# Designing a minibinder against a bacterial nucleotidyltransferase

A phenylalanine on a surface loop is the landmark of this site on a bacterial nucleotidyltransferase. Beside it, the target's helices present a hydrophobic surface rimmed with charged residues.

Target sequence: MSRDWRLYLDDVREACERISRYVGEMDKAGFLADDKTYDAVLRNLEVIGEAAKKLPDDVRARYGGVDWRKIAGFRDIIAHAYFGVDQAILWDIVRNKVPALMQQVRGTTDEKKG

The starting design is a helical minibinder of 70 residues: SNEELISLAIGLLIYIAMSGGNYSPEMRRLAKRVMEEVAERLNAGKFSPKEAFLGRRLLEAKKEVFADDQ

The binder's first helix runs from that phenylalanine, target F83, across target I77, F74 and I93 to target K97. Its third helix lies along target D76, I77 and H80. All structures and binding changes here come from computer prediction, not from laboratory measurement.

Every substitution is in the binder. Each variant is built on the best design so far, called the baseline, and its substitutions are carried forward only if it scores above that baseline.

1. What happens with S7G, I14W and F53M, when S7 touches target V85 and D86, I14 meets target F74, I78 and I93, and F53 rests on target H80? The variant scores far below the baseline. No reliable bound arrangement emerges, so its contacts are unknown. Tryptophan may be too large for the space around position 14, and glycine may loosen the first helix.

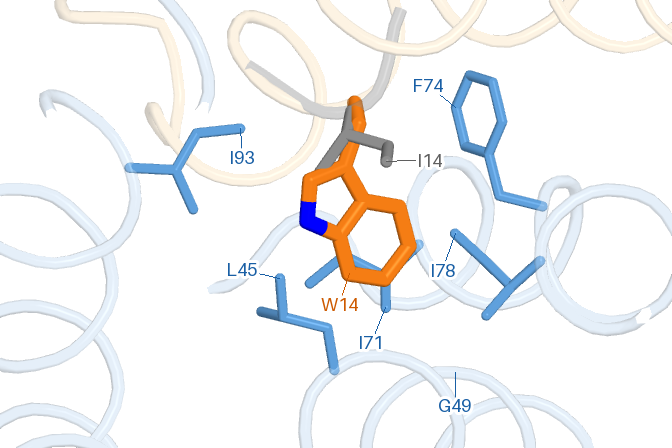
I14W beside target F74, I78 and I93, with the old side chain in gray, the new one in orange and target residues in blue. Each close-up shows one of several predicted models, with close polar atoms joined by dashes; the text counts only contacts that most of the models share.

2. How do E3W, L12H and A67Q fare, given that E3 lies against target F83, L12 against target I89, and A67 has no regular partner? Predicted binding is weaker. W3 and H12 keep the same neighbors, while Q67 grazes target K70. The contacts explain little, although polar histidine may be a poorer match for an isoleucine.

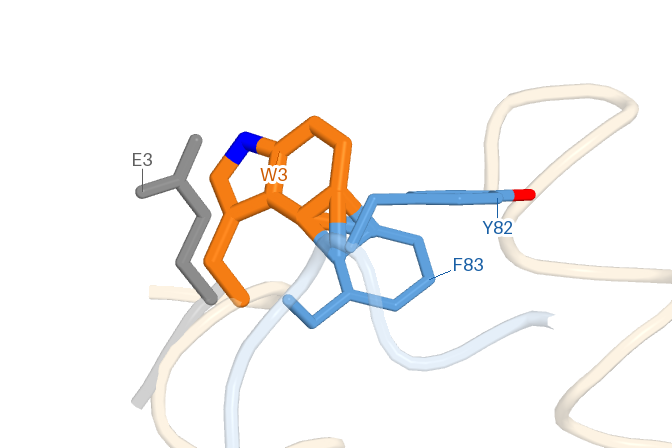
E3W with target Y82 and F83.

3. What comes of L12A and F53E, which replace the side chains facing target I89 and H80? The predicted effect is neutral, and the baseline stays. A12 only brushes target I89, E53 has no lasting contact, and binder D68 gains a salt bridge with target K70. Neither original side chain appears essential, unless the new bridge offsets their loss.

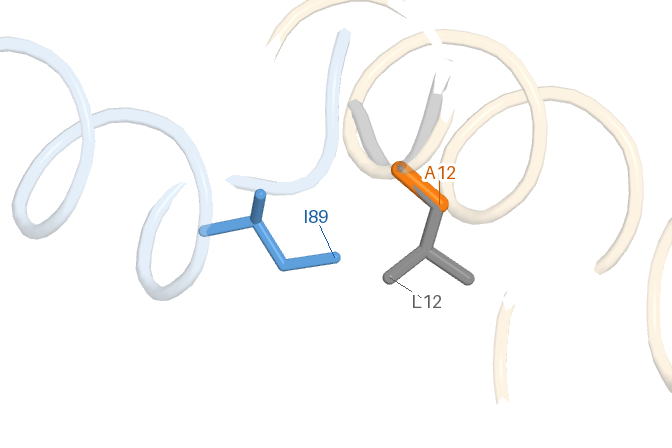
L12A with target I89.

4. S7 touches target V85 and forms a backbone hydrogen bond with target D86, while M27, in the second helix, has no stable target contact. What do S7R and M27R do? Predicted binding is stronger, and both enter the baseline. R7 keeps the backbone bond, stretches along target residues F83 to D86 and adds a hydrogen bond to the backbone of target F83. R27 forms a salt bridge with target D92, and binder D68 again pairs with target K70. The reach of arginine probably helps at the polar rim, but either substitution could be responsible.

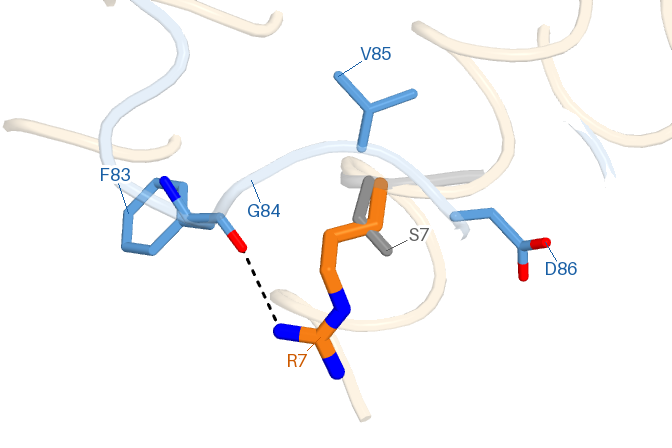
S7R with target F83, G84, V85 and D86.

5. What follows from A17E and F53V, where A17 sits against target K70 and F74 and F53 against target H80? The predicted effect is strongly negative. E17 retains only target F74, V53 loses its partner, and binder I10 parts from target A81 and V85. Since variant 3 tolerates losing F53, the likelier cause is a larger, charged side chain against the ring of target F74.

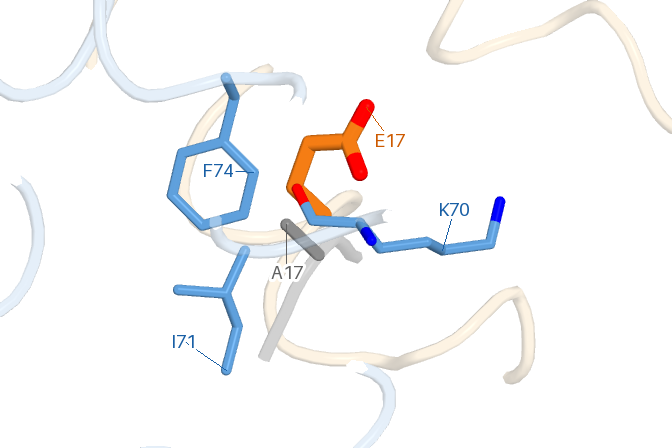
A17E with target K70, I71 and F74.

6. R7 spans the target's F83 loop, I10 contacts target I77, A81 and V85, F53 meets target H80, and E64 pairs with target R69. How does the design respond to R7A, I10A, F53Y and E64D? It scores below the baseline. D64 preserves the salt bridge, but A7 no longer reaches target F83 or G84, and A10 and Y53 make only glancing contacts. Two alanines together may leave too little of the first helix against the target.

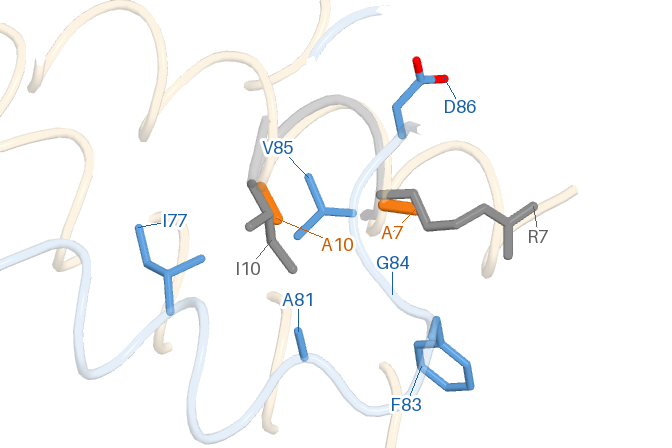
R7A and I10A with target I77, A81 and residues F83 to D86.

7. I14 and M18 cover the hydrophobic patch around target F74, while R57 and D68 form salt bridges with target D76 and K70. What is the effect of I14V, M18F, R57Y and D68W? Predicted binding is much weaker. V14 keeps the same partners, and F18 trades target V98 for I93. Y57 lies on target D76, I77 and H80, and W68 on target R69, with both bridges gone. A rigid ring may fit position 18 less well than flexible methionine, though any of the three new aromatics could contribute.

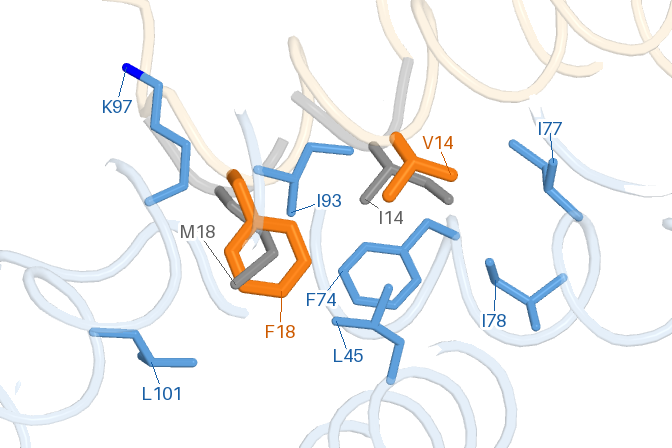
M18F and I14V with target L45, F74, I78, I93, K97 and L101.

8. R7 lies along the target's F83 loop, L12 meets target I89, A17 adjoins target K70 and F74, and D68 pairs with that same lysine. Where do R7H, L12Q, A17H and D68E leave the design? It falls far below the baseline, and the binder cannot be placed with confidence. Crowding at position 17 would agree with variant 5, but this combination does not isolate it.

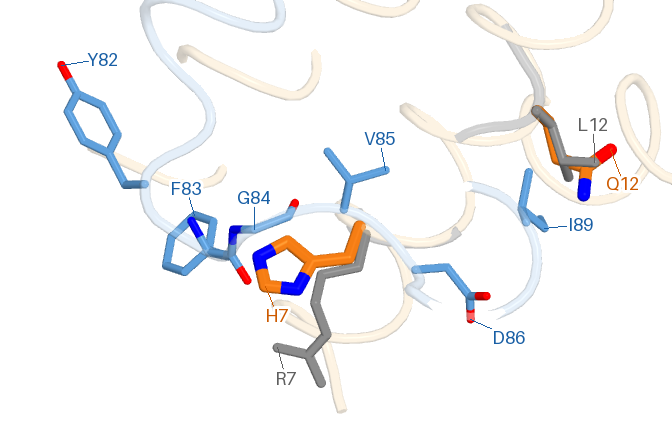
R7H and L12Q, laid onto the baseline's pose, with target residues Y82 to D86 and I89.

9. I14 contacts target F74, I78 and I93, G20 skims target G65, and R57 pairs with target D76. What do I14V, G20N and R57L bring? The predicted effect is positive, and all three are carried forward. V14 holds the same hydrophobic partners, and L57 rests against target D76 and H80 without a salt bridge. N20, in the loop after the first helix, hydrogen bonds to the backbone of target G65 and D67. Glycine has no side chain to offer there, so this new anchor is a plausible source of the gain, though it is not tested alone.

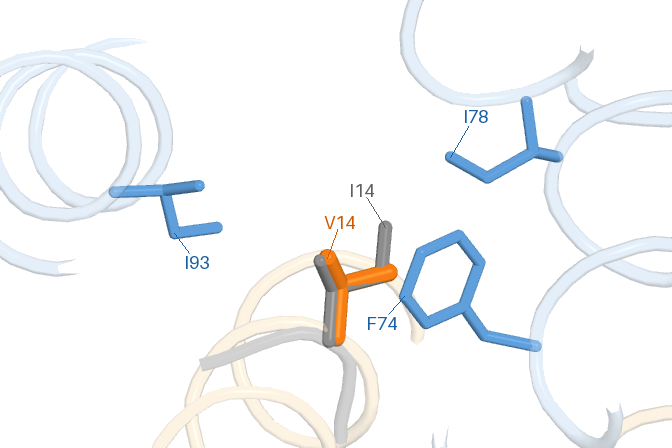
I14V with target F74, I78 and I93.

10. I10 touches target I77, A81 and V85, L12 meets target I89, N22 grazes target K97, and L57 lies on target D76 and H80. How do I10L, L12I, N22F and L57K compare? Predicted binding is weaker than the baseline's. L10 and I12 keep their partners, and F22 bonds to target K97 through its backbone. K57 leaves target D76 and H80 and just skims target I77. That loss may be the cost, since the lysine forms no salt bridge in return.

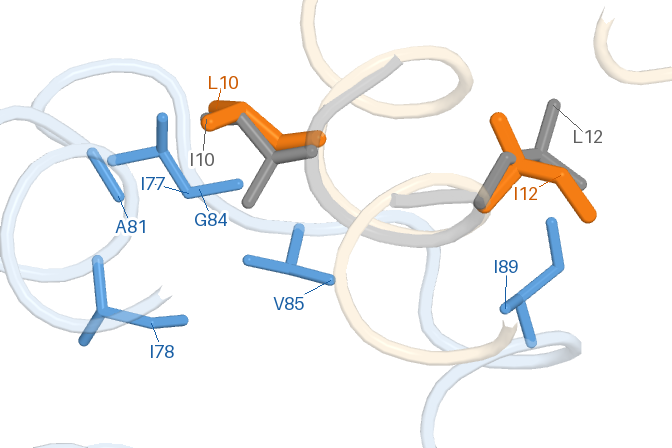
I10L and L12I with target I77, A81, V85 and I89.

11. R7 follows the target's F83 loop, L13 touches target I77, S19 hydrogen bonds to target K97, and V65 brushes target K70. What results from R7L, L13V, S19Y and V65W? The predicted effect is large and negative, with no dependable pose to inspect. Leucine cannot make arginine's side-chain hydrogen bond, and two bulky aromatics may crowd the rim, but the cause remains uncertain.

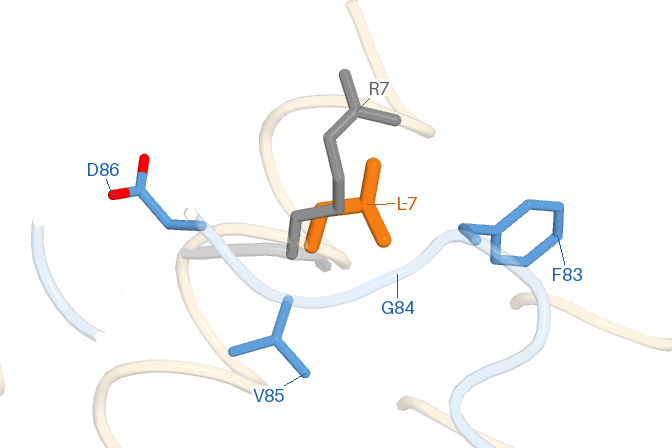
R7L, laid onto the baseline's pose, with target F83, G84, V85 and D86.

12. What about I10T and N22D, with I10 against target I77, A81 and V85 and N22 just reaching target K97? Predicted binding is about unchanged, so neither is kept. T10 holds target I77 and V85, the backbone of D22 bonds to target K97, and binder K50 gains contact with target Y82 and F83. Threonine branches as isoleucine does, which may preserve enough of the fit.

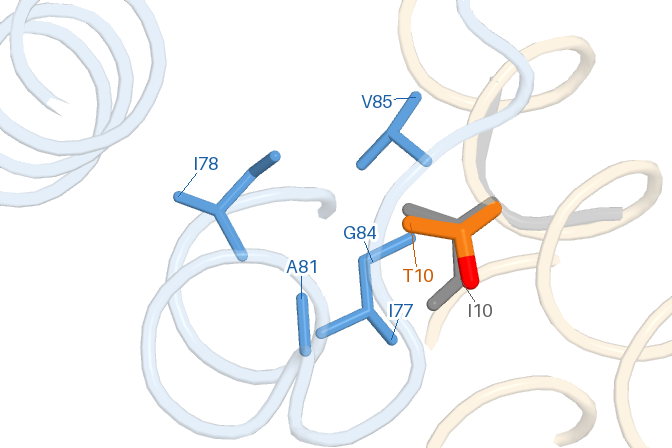
I10T with target I77, A81 and V85.

13. I10 contacts target I77, A81 and V85, L54 meets target H80 and F83, and neither S1 nor F66 has a regular partner. How do S1G, I10T, L54M and F66L perform? The variant scores above the baseline and replaces it. T10 keeps only target I77, but M54 reaches target I77, H80, A81, Y82 and F83. Binder K50 and F53 also pick up target F83 and Y82, respectively. With I10T part of a neutral pair in variant 12, flexible methionine settling against the loop is the most plausible explanation, although the other substitutions may share in it.

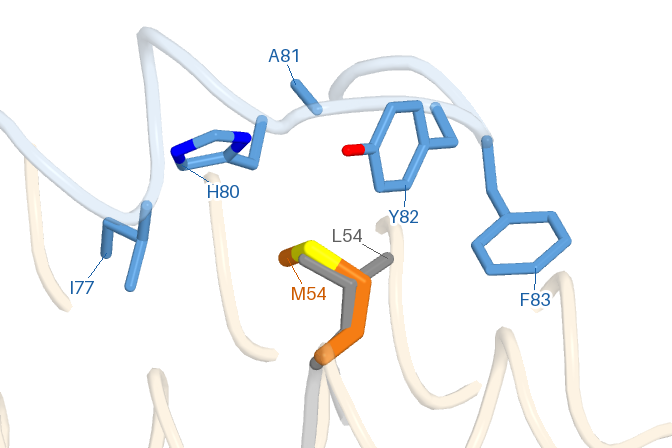
L54M with target I77, H80, A81, Y82 and F83.

14. R7 covers target F83 to V85, V14 touches target F74 and I93, and the backbone of N22 bonds to target K97. What happens with R7S, V14I and N22D? The variant is about level with the baseline, which stays. S7 gives up target F83 and G84 but keeps the backbone bond to target D86, I14 adds target I78, and D22 bonds as before. Either these changes offset each other, or R7 matters less than its contacts suggest and R27 supplies much of the gain in variant 4.

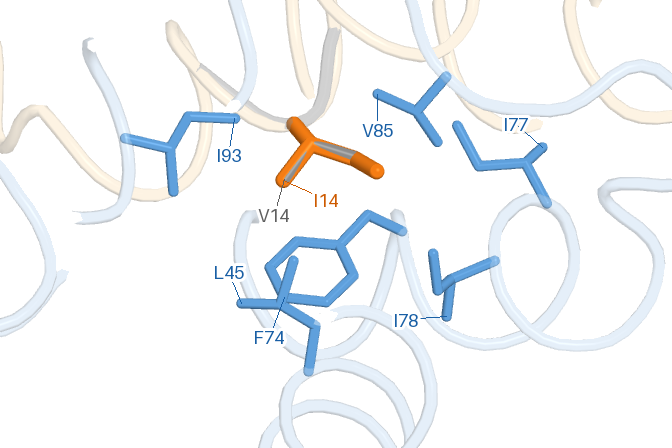
V14I with target F74, I78 and I93.

15. L8 adjoins target D86, S19 bonds to target K97, and L58 and A61 both face target I77. What do L8F, S19T, L58E and A61V do to the design? Predicted binding is far weaker, and no trustworthy complex is found. A charge at position 58 and extra bulk at 61 may both disturb the third helix where it covers that hydrophobic isoleucine.

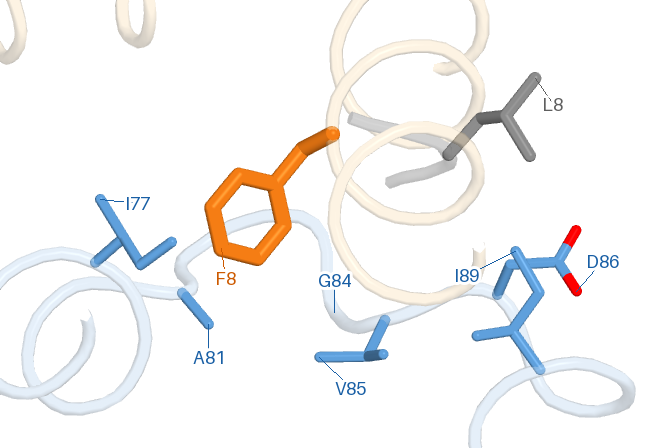
L8F, laid onto the baseline's pose, with target V85, D86 and I89.

16. G11 lightly touches target V85, I89 and I93, F53 meets target H80 and Y82, and M54 nestles among target I77 and residues H80 to F83. How do G11Y, F53Y and M54H turn out? The predicted effect is sharply negative, and the binder's position is unresolved. There may be no room for tyrosine where glycine faces the target, and histidine is more polar and less pliable than methionine.

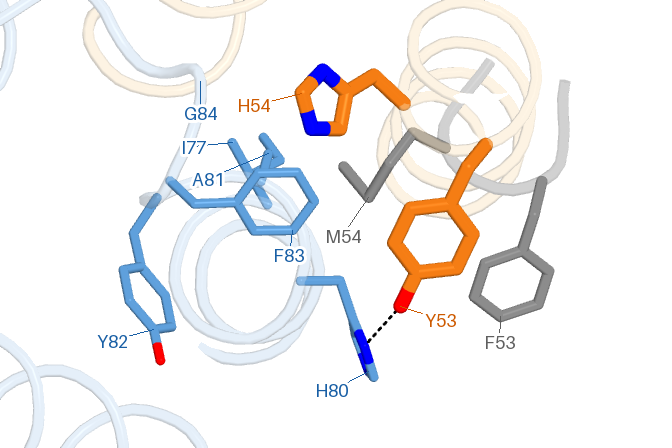
M54H and F53Y with target I77, H80, A81, Y82 and F83.

17. What comes of I6F and A17E, when I6 rests on target F83 and A17 on target K70 and F74? This variant scores far below the baseline. F6 still meets target F83, while E17 adds target G73 and a hydrogen bond to the backbone of target F74. Elsewhere, binder R7 loses its hydrogen bond to target F83, binder K50 leaves that residue, and binder M54 leaves target I77. As in variant 5, glutamate at 17 comes with losses farther along the interface, suggesting that it shifts the binder, though F6 may contribute.

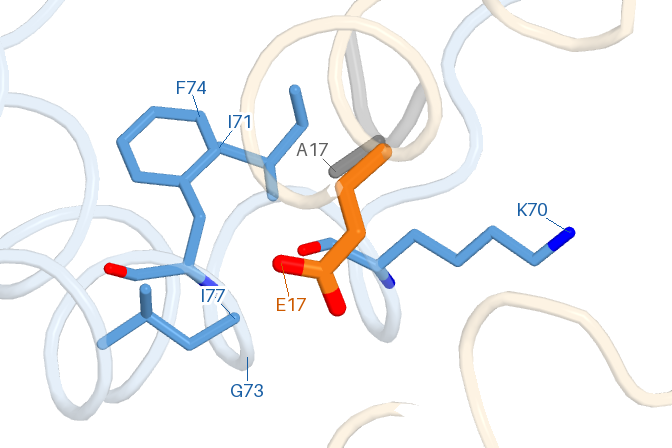
A17E with target K70, G73 and F74.

18. E3, R7 and E51 all touch target F83, and L57 lies on target D76 and H80. What is the result of E3I, R7K, E51R and L57V? Predicted binding is much weaker, and the pose is too uncertain to give contacts. Changing several neighbors of target F83 at once, with one charge reversed, may upset how the first and third helices meet around it.

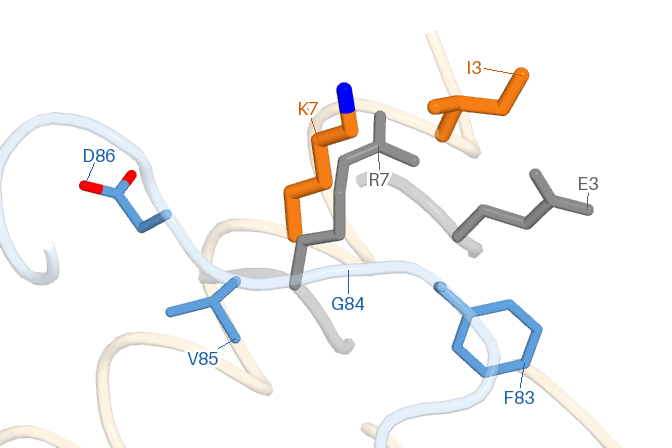
R7K and E3I with target F83, G84, V85 and D86.

The best design is variant 13, whose predicted binding is far stronger than the starting design's and whose interface is confidently modelled. It carries S7R and M27R from variant 4, I14V, G20N and R57L from variant 9, and its own S1G, I10T, L54M and F66L.

Final sequence: GNEELIRLATGLLVYIAMSNGNYSPERRRLAKRVMEEVAERLNAGKFSPKEAFMGRLLLEAKKEVLADDQ

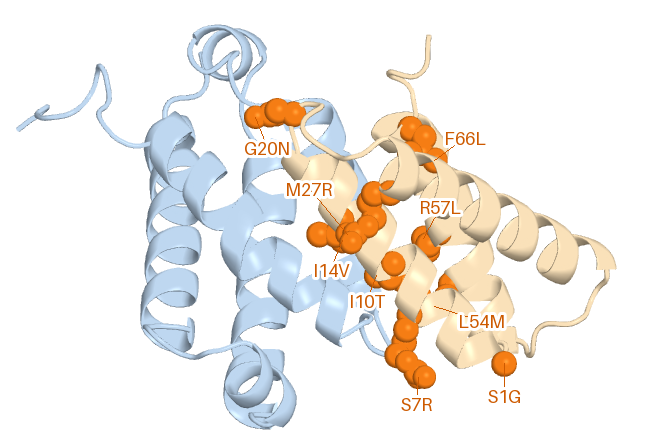
The whole final complex, with the target in pale blue, the binder in pale orange and side chains that differ from the start as orange spheres.

The predictions favor a binder that covers the target's hydrophobic center without crowding it. Around target F74 and I93, that means valine or isoleucine at binder position 14, alanine at 17 and methionine at 18, alongside Y15, which is never varied. Target I77 is covered by isoleucine or threonine at binder position 10, together with L13, L58 and A61. At the target's F83 loop, the favored design has flexible methionine at 54, supported by binder E3, I6, K50 and E51. Position 7 supplies a backbone hydrogen bond to target D86 with either arginine or serine.

At the rim, the predictions favor well-placed polar groups: binder N20 against the backbone of target G65 and D67, and binder R27 against target D92. Binder S19, E64 and D68 meet target K97, R69 and K70, while leucine at 57 suffices without a salt bridge to target D76. The clearest thing to avoid is a large or charged side chain at binder position 17. Aromatic rings at 11, 14 or 18, histidine at 54 and glutamate at 58 also appear in variants with far weaker predicted binding, though each is tested only alongside other substitutions.